# Mutational steps in a nanobody against NusG

A loop tyrosine, lying between a strand and a nearby lysine, marks this site on NusG, a transcription termination/antitermination protein from the Terrabacteria group. The binder is a nanobody (VHH). All structures and binding outcomes described here come from computation, not measurement.

Target: MDLQEPRAWYIVQTVSKHEEQAKMNIELRVESLGMQEYIFNVLVPKKIVREKKKNGEYKEVEVILYPKYIFIDMIVTDDTWFMVRNTPLVTGFLGSSGGGAKPVPVSSEEMQTIFDLMGIKEEDKTEFEGEVGDQVEIISGNFKGSEGVIESIDLSKKIAVVLISMFGRATPAELSFSDLKVKK

Starting binder: QVQLQESGGGLVQPGGSLRLSCAASGFIYIPPAMGWFRQAPGKEREFVAASIRFLSSKNYADSVKGRFTISTDNAKNTVYLQMNSLNSGDTAVYYCAAAFDLGKDLENEEDVSYWGQGTQVTVSS

Numbering is sequential along each chain, with no antibody scheme. The tyrosine is target Y66. Mutations are always in the binder, and the residues they contact are the target's. Each step is compared with its parent, the best design up to that point.

## 1. Y29F+F54Y+L102F

Y29 (CDR1) rests on target L65 and Y66; F54 (CDR2) on I11, Y66, V106, E110 and I114; and L102 (CDR3) on I11, Y69 and L94. Predicted affinity falls sharply, and the parent stays. No reliable pose emerges. An added hydroxyl at 54 or a ring at 102 may fit poorly in these largely nonpolar surroundings.

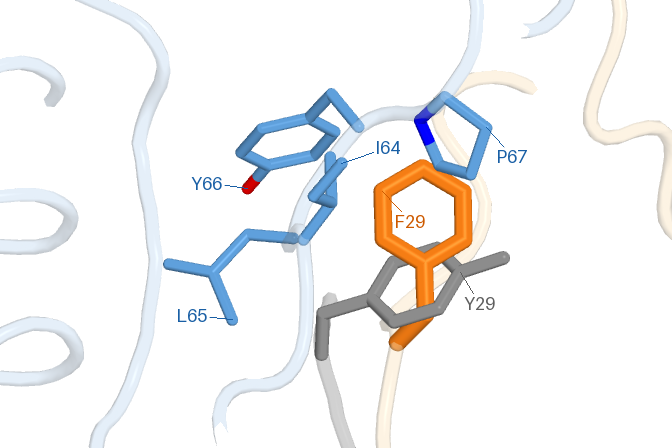
Y29F (old side chain gray, new orange) is overlaid on the parent pose near target L65 and Y66 (blue). Only one of the repeated predictions is pictured each time, with dashes for its possible hydrogen bonds; the text goes by what most predictions agree on, which may be fewer bonds.

## 2. I28M+R53H+L102Y

I28 (CDR1) grazes target K47 and L65, R53 (CDR2) grazes E110, and L102 packs against I11, Y69 and L94. The variant is greatly impaired in predicted binding and is dropped. Its placement is uncertain. As in step 1, an aromatic ring at 102 is a suspect, though not isolated.

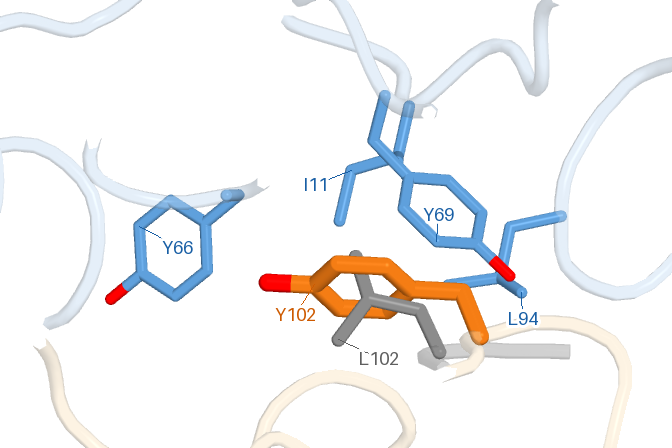
L102Y is overlaid on the parent pose among target I11, Y69 and L94.

## 3. Y29I+I30M+D101L

Y29 touches target L65 and Y66, and I30 (CDR1) touches T113 and L117. D101 (CDR3) forms a salt bridge with K68 and hydrogen-bonds to Y69. The variant is predicted to be strongly affinity-lowering and is discarded. No dependable complex results. Leucine can make neither of the aspartate's polar bonds, which may contribute.

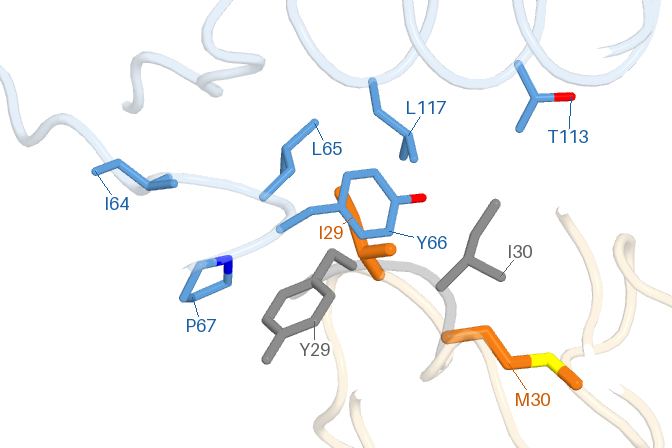
Y29I+I30M is overlaid on the parent pose beside target L65, Y66, T113 and L117.

## 4. S57K+F100L+S113D

Binder S57 (CDR2), F100 and S113 (both CDR3) have no persistent target contacts. Predicted affinity goes up, and the variant becomes the parent. L100 brushes target Y66, and binder L102 gains F71, while K57 and D113 remain unengaged. CDR3 may settle differently, but the contacts do not single out a cause.

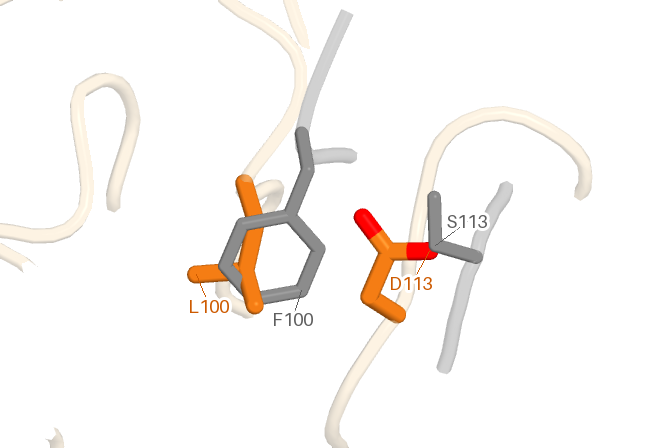
F100L+S113D is shown, with no target residue near enough to draw.

## 5. I52K

I52 (CDR2) makes no lasting contact with the target. Carrying I52K, the binder is essentially unchanged in predicted binding, so the parent stays. The lysine also finds no partner, which probably explains the tolerance. Binder L102 loses target F71 at no evident cost.

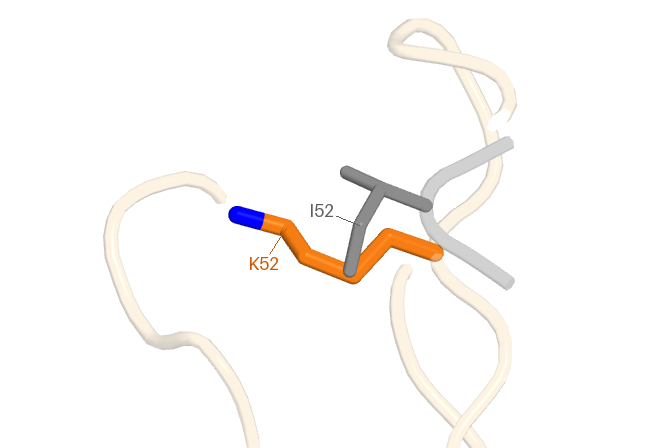
I52K is shown, with no target residue within drawing range.

## 6. L102V

L102 now packs against target I11, Y66, Y69 and F71. L102V is predicted to be affinity-preserving and is not adopted. Valine keeps I11, Y66 and Y69 and trades F71 for L94; binder I28 gains L65, while I30 loses L117. A shorter branched side chain apparently covers this hydrophobic patch adequately.

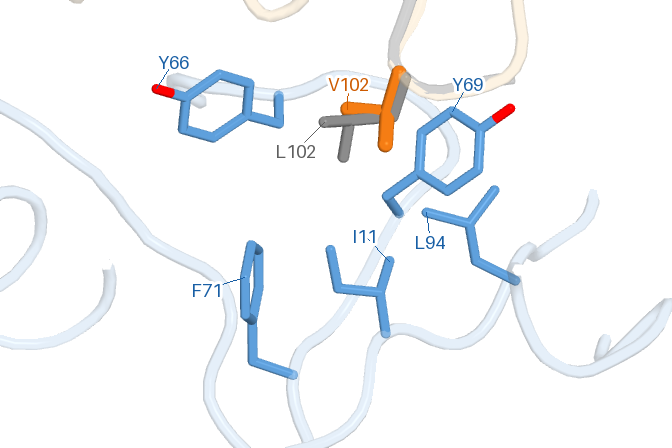
L102V is shown among target I11, Y66, Y69, F71 and L94.

## 7. P32Y+L102P+G103D

P32 (CDR1) rests on target Y66, L102 occupies its hydrophobic patch, and the backbone of G103 (CDR3) hydrogen-bonds to Y69. Predicted affinity goes down, and the parent is retained. The pose shifts: Y32 bonds to the backbone of target Y66 and P67, and D103 pairs with K68. However, P102 touches only K68 and Y69, and binder I30 and L55 lose contacts. The new polar bonds seemingly cannot repay the lost packing.

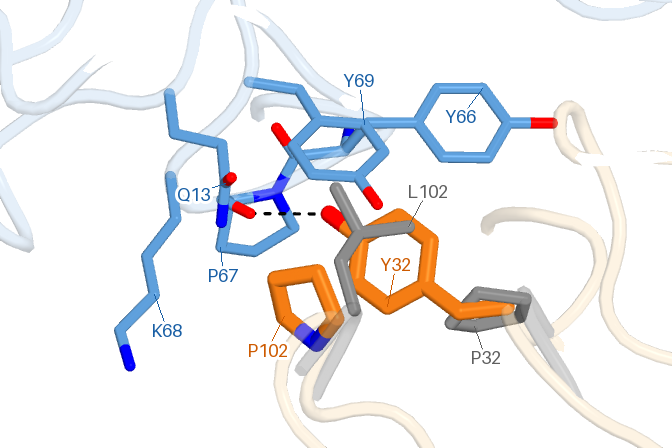
L102P and P32Y are shown near target Y66, P67, K68 and Y69, with the parent overlaid on the new pose.

## 8. Y29S

In this parent, Y29 packs only against target L65. Carrying Y29S, the binder is improved in predicted binding and becomes the parent. Serine hydrogen-bonds to the L65 backbone and touches both L65 and Y66. Removing the bulky ring may let CDR1 sit more snugly against this loop.

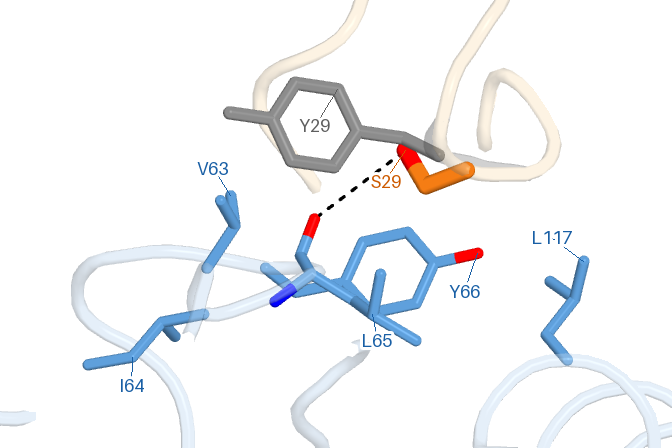
Y29S is shown beside target V63, L65 and Y66.

## 9. D101L+L102Q

D101 bonds to target K68 and Y69, while L102 contacts I11, Y66, Y69 and F71. The pair is modelled as severely affinity-lowering and is set aside. No credible pose is found. Both changes plausibly mismatch the surface, placing a hydrocarbon by a charge and an amide on a hydrophobic patch.

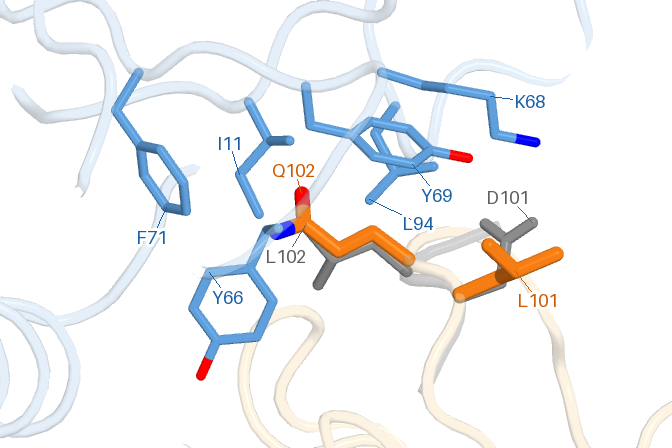
L102Q+D101L is overlaid on the parent pose near target I11, Y66, K68 and Y69.

## 10. S29I+L100I

S29 bonds to the target L65 backbone and touches L65 and Y66; L100 barely reaches Y66. Predicted affinity stays about the same, as does the parent. I29 keeps the packing without the hydrogen bond, and I100 remains marginal. The bond therefore appears dispensable here, perhaps offset by nonpolar contact.

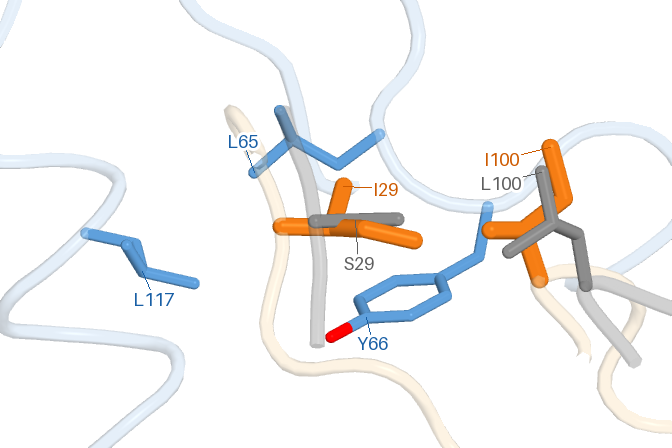
S29I+L100I is shown near target L65, Y66 and L117.

## 11. S29L+F54L+G103S

S29 engages target L65 and Y66, F54 packs against I11, Y66, E110 and I114, and G103 bonds to Y69. Predicted binding is heavily impaired relative to the parent, which stays. S103 keeps the backbone bond, but L29 lacks the serine's bond and L54 exchanges I114 for F71. Binder I30 loses L117 and its bond to Y66. Looser contact with the target helix may contribute, although no mutation is isolated.

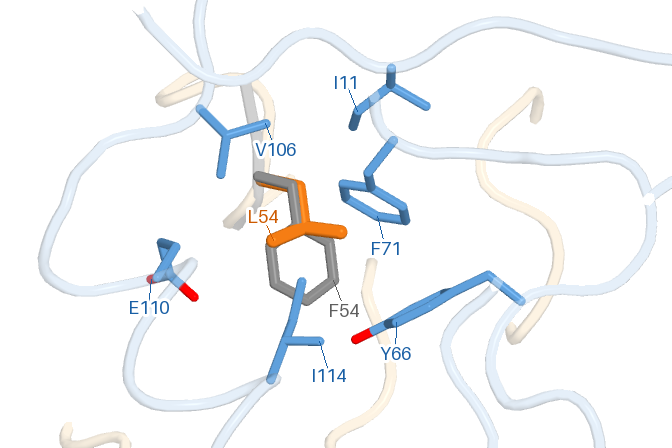
F54L is shown among target I11, Y66, F71, E110 and I114.

## 12. F54S

F54 spans target I11, Y66 and the helical residues E110 and I114. F54S is predicted to be strongly affinity-lowering and is not kept. This mutation alone leaves no trustworthy pose, suggesting that the phenyl ring is an anchor that a small polar side chain cannot replace.

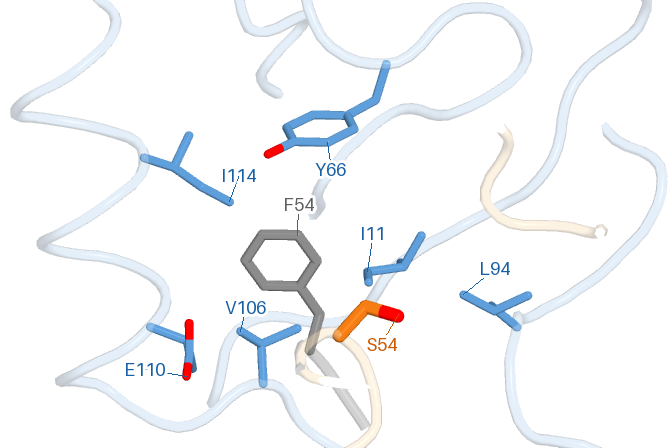
F54S is overlaid on the parent pose near target I11, Y66, V106 and I114.

## 13. I30P+P32G

I30 bonds through its backbone to target Y66 and touches T113 and L117; P32 rests on Y66. Predicted affinity rises, making this the new parent. P30 keeps the bond and L117, whereas G32 has no stable contact. Binder F54 gains V106, and L102 gains L94. Relocating the proline may reshape CDR1 so that the other loops seat better.

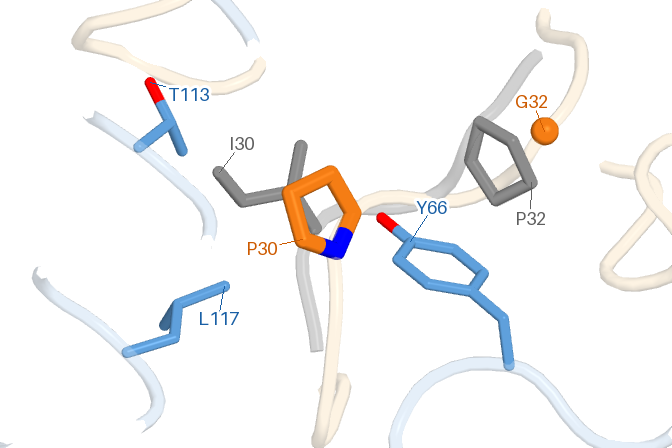
I30P+P32G is shown beside target Y66, T113 and L117.

## 14. S29I+L102M

S29 engages target L65 and Y66, and L102 packs against I11, Y66, Y69 and L94. The variant is greatly impaired in predicted binding and is dropped. M102 keeps the same partners and I29 adds L117, but CDR1 loses the bonds of S29 to L65, I28 to K47 and P30 to Y66. Isoleucine was tolerated in step 10, so the methionine or the altered CDR1 context may be responsible.

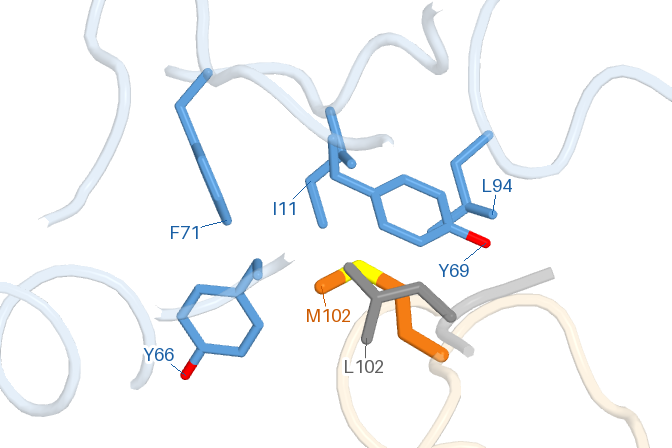
L102M is shown among target I11, Y66, Y69 and L94.

## 15. I28Y+S29T+L55I

I28 bonds through its backbone to target K47 and packs against K47 and V63. S29 bonds to L65, and L55 (CDR2) covers L94, G95 and V104. The combination is computed to be affinity-lowering, so the parent stands. Y28 only grazes K47 and V49, T29 packs without the hydrogen bond, and I55 retains just V104. Thinner contact in both loops probably accounts for the decline.

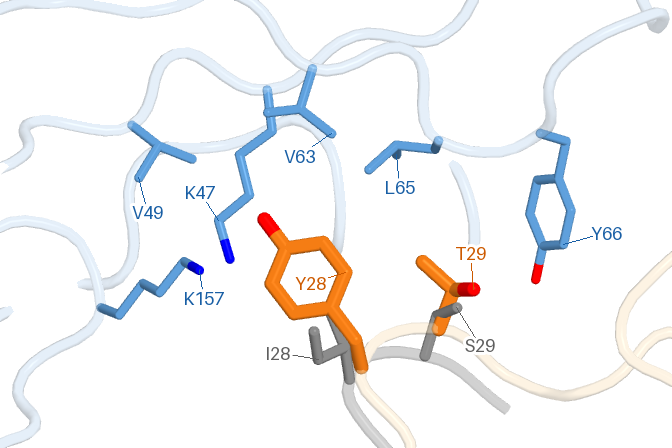
I28Y+S29T is shown near target K47, V49, L65 and Y66, with the parent overlaid on the new pose.

## 16. R53K

R53 packs against target E110 and forms a salt bridge with it. Predicted affinity holds roughly level, and the parent is kept. Lysine preserves the salt bridge, although binder framework residue N74 loses its hydrogen bond to E110. Either cation seems to serve.

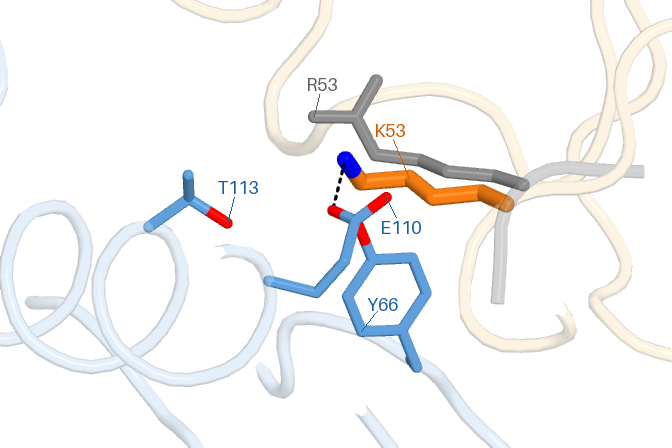
R53K is shown beside target Y66, E110 and T113.

## 17. L102G

L102 contacts target I11, Y66, Y69 and L94. Carrying L102G, the binder is severely impaired in predicted binding, and the parent remains. Glycine scarcely touches Y69 and L94, and binder F54 swaps V106 and I114 for F71 and L94. Emptying the patch apparently unsettles the neighboring anchor too.

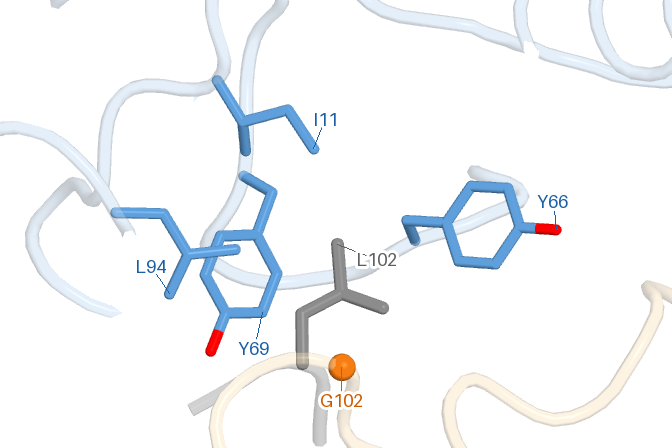
L102G is shown among target I11, Y66, Y69 and L94.

## 18. P30I+F54N+D101N

P30 engages target Y66 and L117, F54 contacts I11, Y66, V106, E110 and I114, and D101 bonds to K68 and Y69. The variant is predicted to be strongly affinity-lowering and is discarded. No reliable pose remains. Losing the ring at 54 could suffice, judging from step 12, and N101 also removes the charge facing K68.

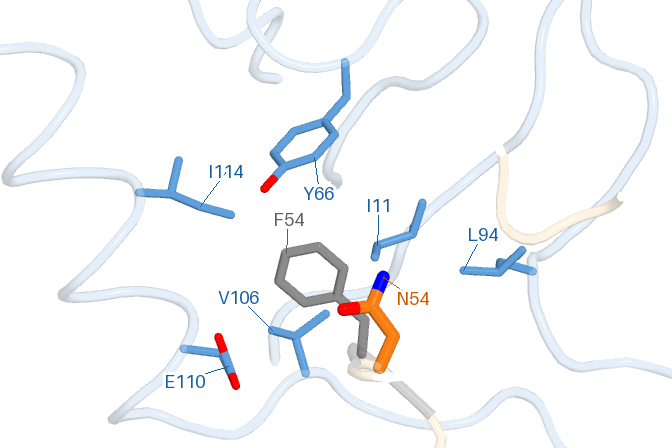
F54N is overlaid on the parent pose near target I11, Y66, V106 and I114.

## The best design and what the target favors

The best design, from step 13, carries Y29S+I30P+P32G+S57K+F100L+S113D. Its interface is confidently modelled, and its predicted binding is far better than that of the starting binder.

Final binder: QVQLQESGGGLVQPGGSLRLSCAASGFISPPGAMGWFRQAPGKEREFVAASIRFLSKKNYADSVKGRFTISTDNAKNTVYLQMNSLNSGDTAVYYCAAALDLGKDLENEEDVDYWGQGTQVTVSS

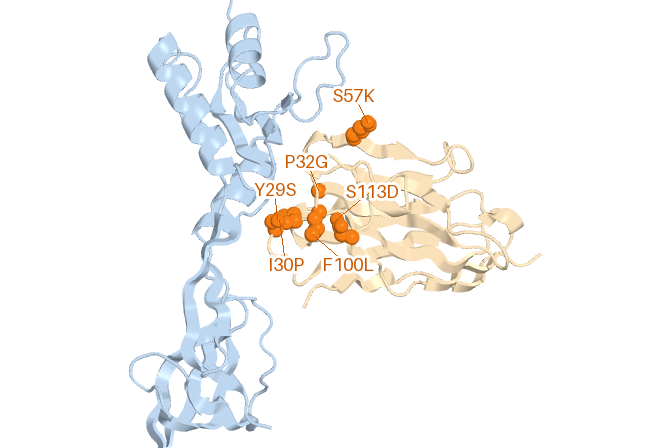
The final complex is shown with the target pale blue, the binder pale orange and the mutated side chains as orange spheres.

The predictions favor hydrophobic anchors on either side of target Y66: phenylalanine at binder position 54, reaching V106 and I114, and leucine or valine at 102, against I11, Y69 and L94. Binder L55 extends this packing to V104. Complementary charges flank the anchors, with aspartate at 101 facing target K68 and arginine or lysine at 53 facing E110. In CDR1, the favored arrangement is I28, S29, P30 and G32, with hydrogen bonds to target K47, L65 and Y66.

The clearest changes to avoid are serine at 54 and glycine at 102, each costly on its own. Other replacements at 54, aromatic, polar, proline or methionine residues at 102, and loss of the charge at 101 also accompany poorer predicted binding, but only in combination with other mutations.